# Interface mutations in a minibinder against a DUF3459 domain-containing protein

The target is a DUF3459 domain-containing protein from *Lactobacillus delbrueckii*.

Target sequence: KSTRCYGKCSIYSCNWRIYYFYKKLIALRHQERILTDGSFELLDTADAVMAYHRENAEDKWLVVCNLTGEEQEVFLPDKVKEVLLANGPVPEDLSAAVLPAYVAFLCRVKK

Starting binder sequence: DDDFDFDFDDFTDDEIEAFARYLYELMPEDDDDDFDPDDIEAFMKAFGDNPEKLLSIVGDFILIEYMAMEEEEDRAILKFLVQVFLILKRLLR

All structures and changes in binding described here are computed predictions, not measurements.

## The binder's first and third helices

The first round puts glutamate in place of Asp13 and proline in place of Ile16 in the binder's helix 1, and aspartate in place of Glu65 in helix 3. The first two originally touch the target helix spanning Leu25 to His30, while Glu65 rests on target Phe21. For predicted binding, the combination is neutral. The binder shifts, and Glu13 loses contact while Asp65 hydrogen-bonds to target Tyr22, perhaps in compensation. The starting design remains the running best.

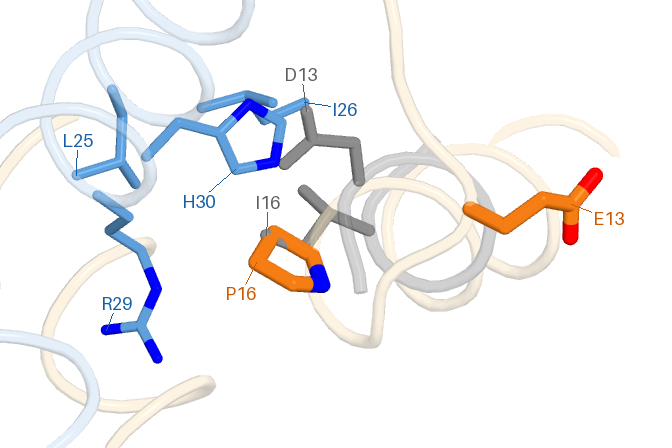
Proline in place of Ile16 and glutamate in place of Asp13 (old side chains gray, new ones orange), with target Leu25, Ile26, Arg29 and His30 in blue. In every panel, a dashed line is a polar contact in that particular model; the text counts only contacts that most of the models share.

The second round puts leucine in place of both Asp10 (loop) and Tyr66 (helix 3), and tyrosine in place of Phe85 (helix 4). On the target, Asp10 pairs with Arg29, Tyr66 lies against Cys65, Leu67, Tyr102 and Ala104, and Phe85 covers Leu42 and Met50. Together the mutations strengthen predicted binding, and all are carried forward. In a shifted pose, Leu10 gives up the salt bridge, and Tyr85 takes over target Leu67 from position 66. Nonpolar surfaces may now fit better, though no single mutation can be credited.

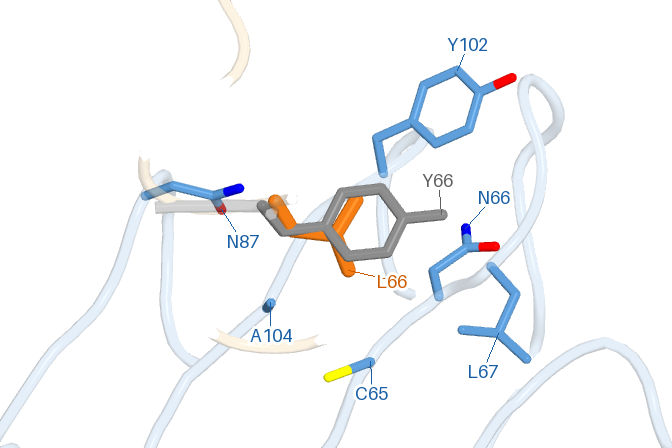
Leucine in place of Tyr66, with target Cys65, Leu67, Asn87, Tyr102 and Ala104.

Next come leucine in place of Glu17, tryptophan in place of Ile62 and histidine in place of Leu63. Glu17 hydrogen-bonds to target Tyr22, while the two helix 3 residues cover Met50, Val63 and Cys65 on the target's strands. Modelling suggests far poorer binding. The binder cannot be placed reliably, so its new contacts are unknown. Tryptophan may crowd this nonpolar patch, or histidine may be too polar for it.

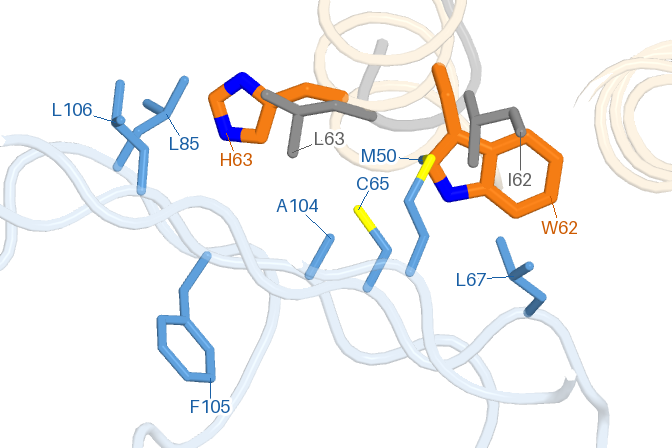
Histidine in place of Leu63 and tryptophan in place of Ile62, with target Met50, Cys65 and Phe105.

The fourth round tries asparagine in place of Leu10 and glutamate in place of both Asp13 and Asp31. Leu10 touches target Thr36, Asp13 meets target Ile26 and His30, and the loop residue Asp31 has no stable partner. The binder is predicted to bind as before. Glu13 forms a salt bridge with target Lys23, possibly offsetting lost contacts with target Arg29.

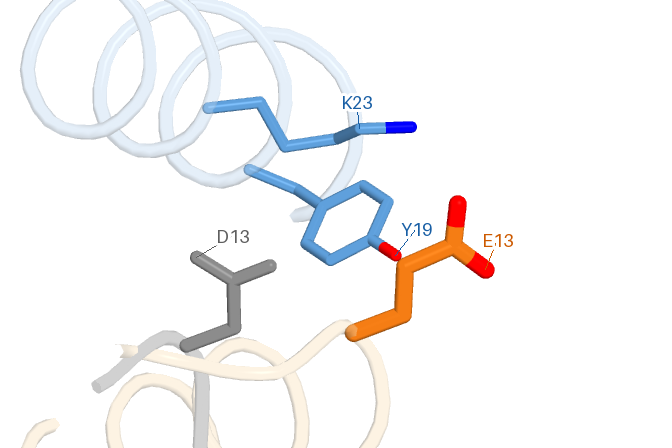
Glutamate in place of Asp13, with target Tyr19 and Lys23 and the old binder overlaid on the new pose.

The fifth round places aspartate in place of Pro28, phenylalanine in place of Leu63 and tyrosine in place of Met67. Pro28, in a loop, bonds through its backbone to target Arg4; Leu63 covers target Val63 and Cys65, and Met67 lies along target Leu85 to Asn87 and Ala104. Predicted binding remains comparable. Phe63 reaches further, to target Phe105 and Leu106, but the binder shifts and sheds other contacts, which may cancel any gain.

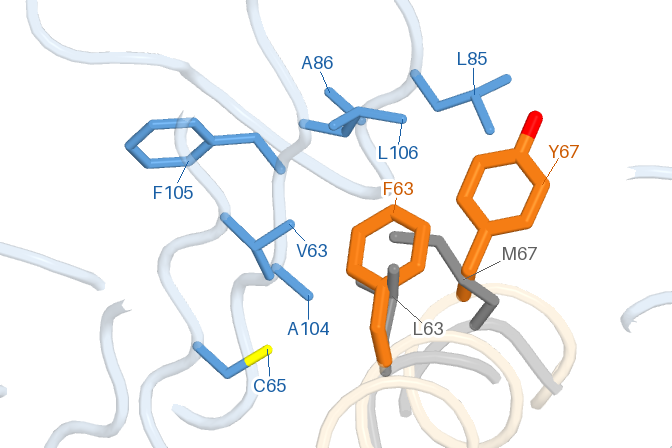
Phenylalanine in place of Leu63 and tyrosine in place of Met67, with target Val63, Leu85, Phe105 and Leu106.

Asparagine in place of Leu10 and glutamate in place of Asp13 recur, now with serine in place of Gly59, whose helix 3 backbone bonds to target Tyr52. Against the running best, the modelled hold is neither firmer nor looser. Ser59 trades that bond for packing against target Phe40, Met50 and Tyr52, suggesting room for a small side chain.

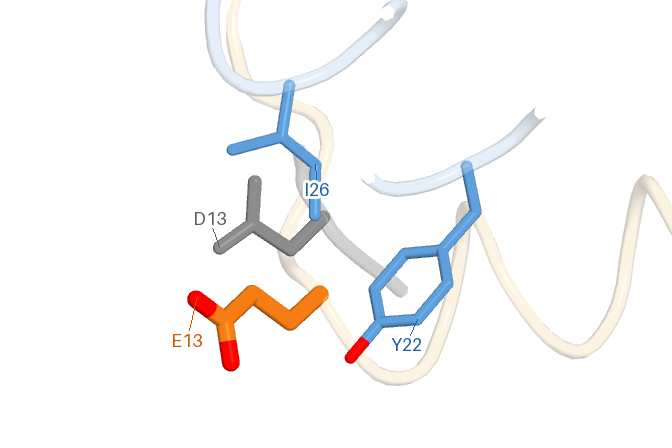
Glutamate in place of Asp13, with target Tyr22 and Ile26 and the old binder overlaid on the new pose.

The seventh round introduces phenylalanine in place of Tyr24 in helix 1, with isoleucine in place of Met27 and glutamate in place of Asp31 in the following loop. Tyr24 touches target Asn15, Met27 touches target Cys14, and Asp31 is free. The predicted effect is neutral. Phe24 settles against target Arg17, Ile18 and Phe21 while Ile27 disengages, apparently an even exchange.

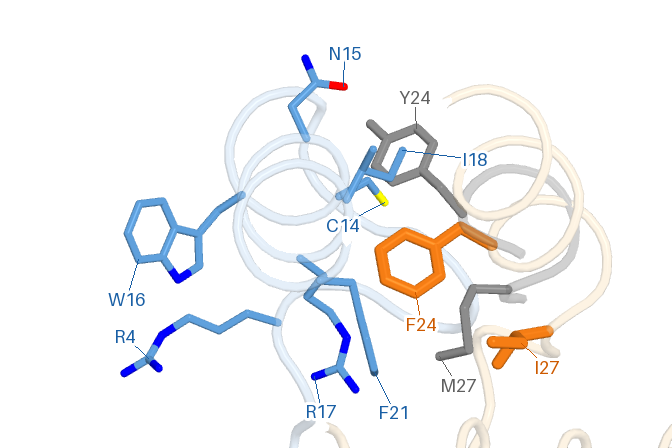
Phenylalanine in place of Tyr24 and isoleucine in place of Met27, with target Cys14, Asn15, Ile18 and Phe21.

## Helix 3 and the target's helices and strands

The eighth round tests tyrosine in place of Glu17, glutamate in place of Leu55 and aspartate in place of Ala68. On the target, Glu17 meets Tyr22, Leu55 covers Phe40 and Leu42, and Ala68 touches Arg17 and Phe21. These mutations leave predicted binding as it is. Asp68 gains a salt bridge with target Lys24, but Glu55 lets go of target Leu42, so charge pairing may merely replace nonpolar contact.

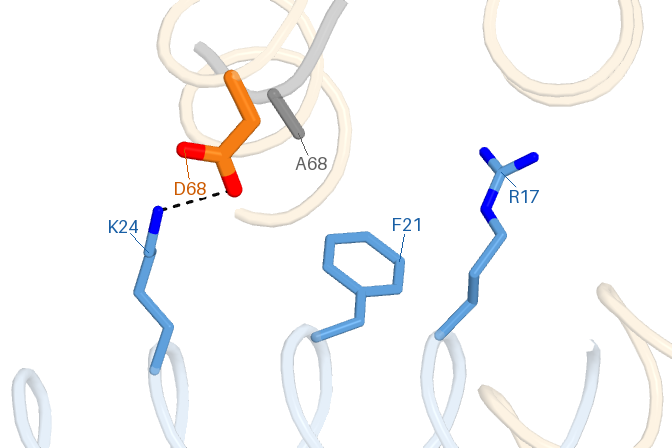
Aspartate in place of Ala68, with target Arg17, Phe21 and Lys24.

Tryptophan in place of Glu17, tyrosine in place of Leu63 and leucine in place of Ile64 follow. The old residues touch the target at Tyr22, at Val63 and Cys65, and at Phe21, respectively. Computation suggests unchanged binding. Each new side chain reaches more of the target, and Tyr63 hydrogen-bonds to the backbone of target Leu85. The contacts do not explain why this brings no gain.

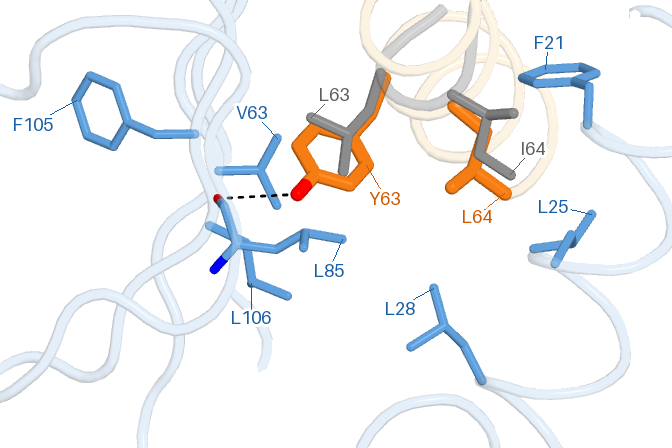
Tyrosine in place of Leu63 and leucine in place of Ile64, with target Phe21, Leu25, Val63 and Leu85.

The tenth round combines threonine in place of Tyr24, tyrosine in place of the free Asp31 and methionine in place of Leu66. Tyr24 touches target Asn15, and Leu66 sits against target Cys65, Tyr102 and Ala104. The binder is expected to bind about as readily as before. Despite a shift in pose, Thr24 and Met66 keep those partners, which probably accounts for the tolerance.

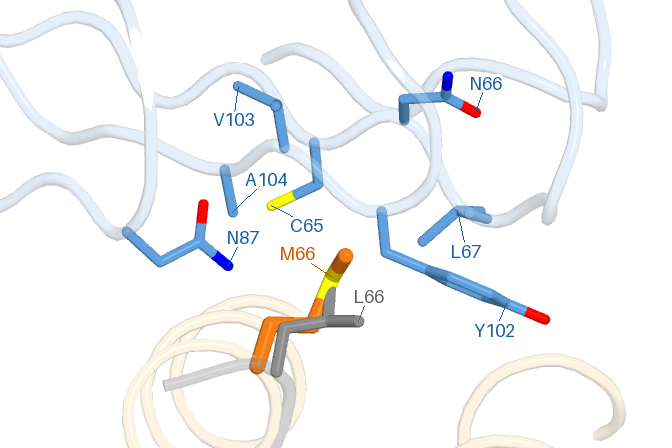
Methionine in place of Leu66, with target Cys65, Asn87, Tyr102 and Ala104.

The eleventh round brings leucine in place of Asp2, glutamate in place of Ser56 and valine in place of Glu65. Asp2 lies unengaged in a loop, Ser56 touches target Phe40 and makes a backbone bond to target Arg54, and Glu65 pairs with target Arg17. Predicted binding improves, and this variant becomes the running best. Leu2 stays free, Glu56 forms a salt bridge with target Arg54, and Val65 rests on target Phe21; the binder's Asp60 also pairs with target Arg29. Charge pairing and nonpolar packing may both contribute, but their shares cannot be separated.

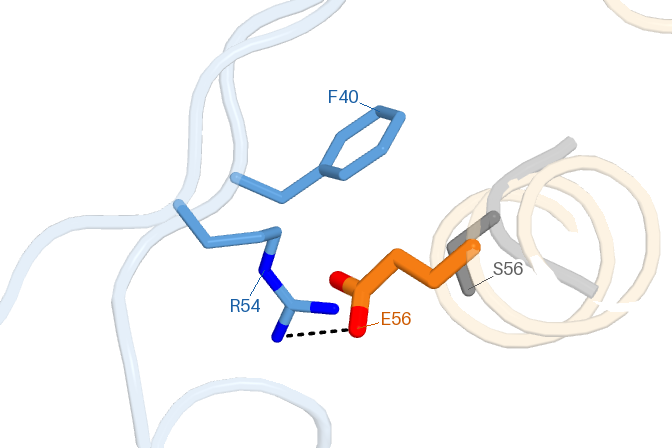
Glutamate in place of Ser56, with target Phe40 and Arg54.

## The binder's N-terminal loop and neighbouring helices

The twelfth round puts tyrosine in place of Phe8, arginine in place of Glu17 and asparagine in place of Phe61. Phe8 leans on target Arg29, Glu17 grazes target Ile11, and Phe61 in helix 3 covers target Phe21, Tyr22 and Leu25. For computed binding, the set is neutral. Tyr8 and the binder's Arg17 find no stable partner, and Asn61 keeps only target Tyr22. Fresh packing by binder Leu55, Ile64 and Met67 in a shifted pose may compensate.

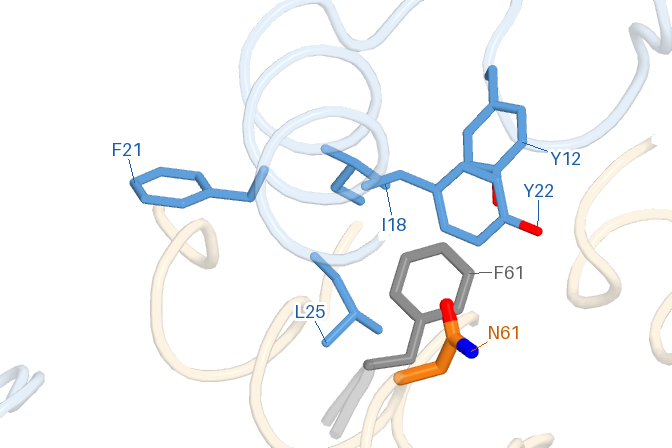
Asparagine in place of Phe61, with target Phe21, Tyr22 and Leu25.

Tyrosine in place of Phe8 returns with phenylalanine in place of Tyr24 and alanine in place of Leu66. On the target, Phe8 touches Arg29, Tyr24 meets Asn15 and Ile18, and Leu66 covers Cys65, Tyr102 and Ala104. The mutations leave modelled binding essentially unchanged. Ala66 loses the packing but keeps the backbone bond to target Asn87, suggesting that bulk here is dispensable.

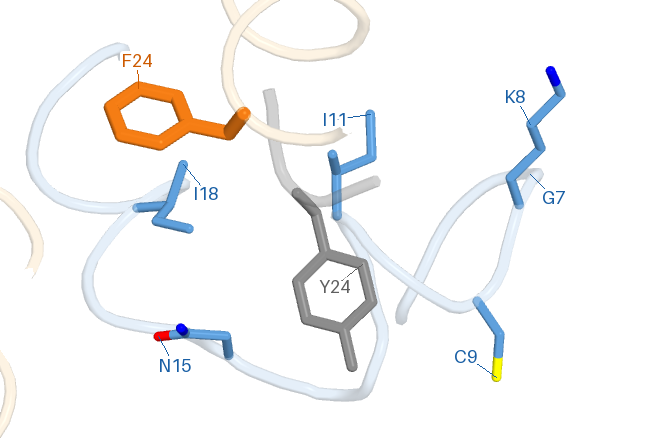
Phenylalanine in place of Tyr24, with target Ile11, Asn15 and Ile18.

The fourteenth round tries lysine in place of Phe8, leucine in place of Asp9 and threonine in place of Lys53. Phe8 and the positively charged Lys53 of helix 3 both neighbour target Arg29, while the Asp9 backbone bonds to target His30. Prediction suggests similar binding. Lys8 takes over that backbone bond, and Thr53 removes the like-charge encounter, which may therefore cost little.

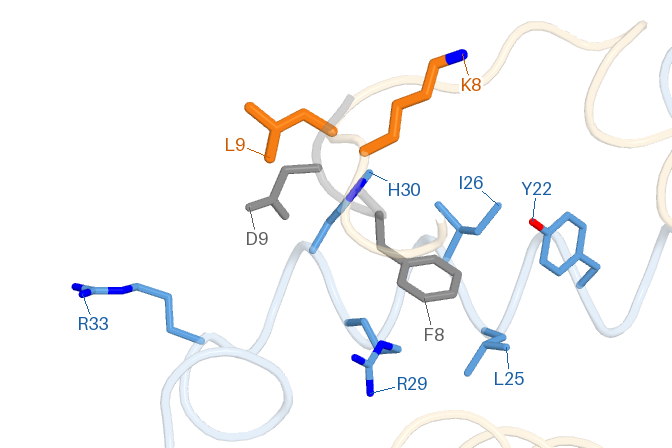
Leucine in place of Asp9 and lysine in place of Phe8, with target Ile26, Arg29 and His30.

Next, leucine in place of both Phe8 and Lys53 accompanies phenylalanine in place of Ile57. All three original residues lie near target Arg29, and Ile57 also brushes target Leu25. The binder is predicted to bind much as before. Phe57 spreads over target Tyr22, Leu25 and Arg29, and the Leu8 backbone bonds to target Tyr22. Why these additions bring no advantage is unclear.

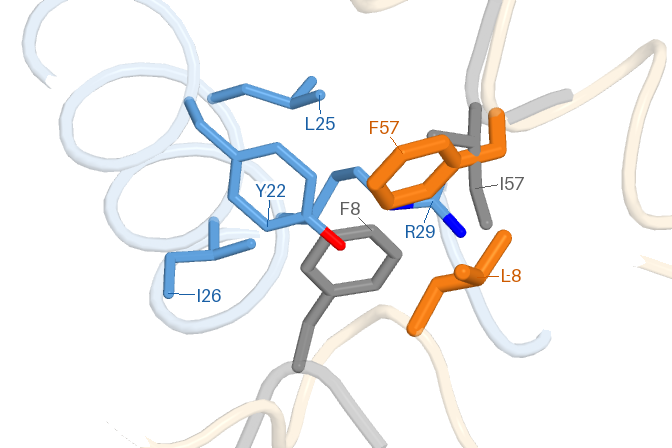
Leucine in place of Phe8 and phenylalanine in place of Ile57, with target Tyr22, Leu25 and Arg29 and the old binder overlaid on the new pose.

## Helix 4 and the end of helix 3

The sixteenth round puts tyrosine in place of Phe8, Glu73 and Leu86, which touch target Arg29, Arg17 and Asp47, respectively. Computed binding remains comparable. Tyr8 moves to target His30, Tyr73 adds target Cys9, and Tyr86 reaches target Leu67 and bonds to the backbone of target Asp47. These contacts may be too peripheral to matter.

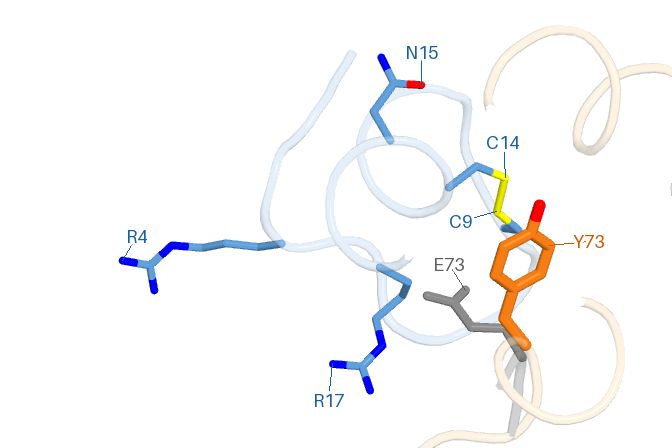
Tyrosine in place of Glu73, with target Cys9, Asn15 and Arg17.

The seventeenth round tests glutamate in place of Leu66, aspartate in place of Glu70 and valine in place of Glu71. Leu66 covers target Cys65, Tyr102 and Ala104, and both loop glutamates lie by target Arg17. The predicted hold is neither firmer nor looser than that of the running best. Glu66 loses target Cys65 but retains its other contacts, and the loop stays beside target Arg17, probably preserving enough of the fit.

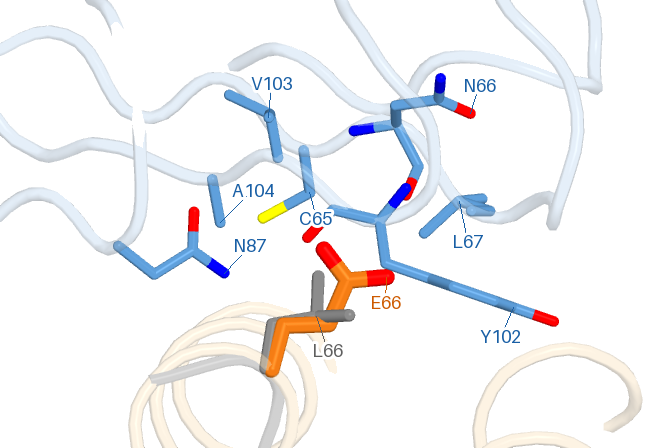
Glutamate in place of Leu66, with target Cys65, Asn87, Tyr102 and Ala104.

The eighteenth round introduces threonine in place of Leu66, tryptophan in place of Asp74 and valine in place of Leu78. Both leucines touch target Tyr102, while Asp74 forms a salt bridge with target Arg17 and touches target Phe21. For predicted binding, the combination is detrimental. The pose shifts, Trp74 moves to target Asn15 and Ile18, and Val78 loses contact. Since position 66 accepts varied side chains, the lost salt bridge or the lost packing at position 78 is the likelier cause, although neither is tested alone.

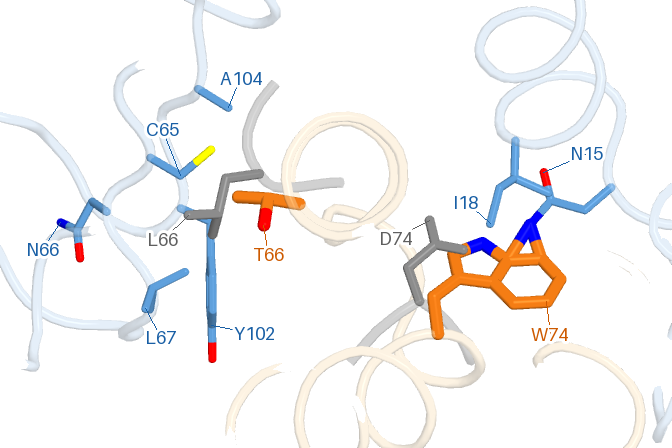
Threonine in place of Leu66 and tryptophan in place of Asp74, with target Asn15, Ile18, Tyr102 and Ala104 and the old binder overlaid on the new pose.

## The interface as a whole

The design with the best predicted binding comes from the eleventh round. It carries leucine in place of Asp2, Asp10 and Tyr66, glutamate in place of Ser56, valine in place of Glu65 and tyrosine in place of Phe85.

Final binder sequence: DLDFDFDFDLFTDDEIEAFARYLYELMPEDDDDDFDPDDIEAFMKAFGDNPEKLLEIVGDFILIVLMAMEEEEDRAILKFLVQVYLILKRLLR

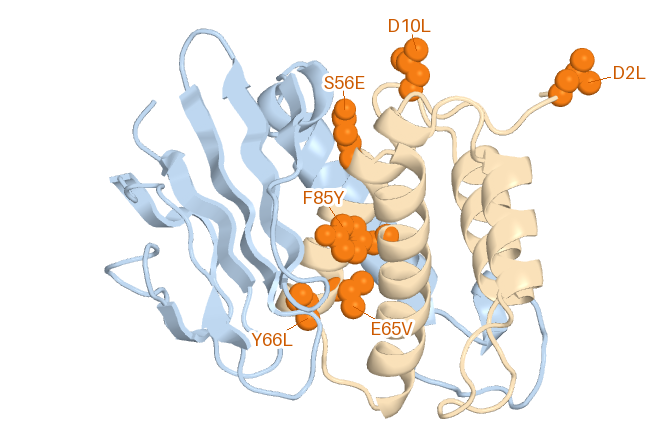
The final complex, with the target pale blue, the binder pale orange and side chains that differ from the start as orange spheres.

The predictions favor a binder whose third helix presents nonpolar side chains to two target surfaces. Binder positions 62, 63 and 67 cover the strands around target Met50, Val63 and Leu85, while positions 64 and 65 meet the helix bearing target Phe21. Tyr85 in binder helix 4 extends this packing. Charged partners complete the interface: binder Glu56, Asp60 and Asp74 pair with target Arg54, Arg29 and Arg17, respectively, and binder Lys89 with target Asp47.

Binder position 63 accepts leucine, phenylalanine or tyrosine. Position 66 keeps its backbone bond to target Asn87 with every side chain tried, and position 8 also tolerates variety, although added contacts often bring no predicted gain. The predictions argue most strongly against combining a bulky residue at 62 with histidine at 63, and also against removing the acid at 74 while shortening Leu78. Both cautions are inferred from mutations made in groups.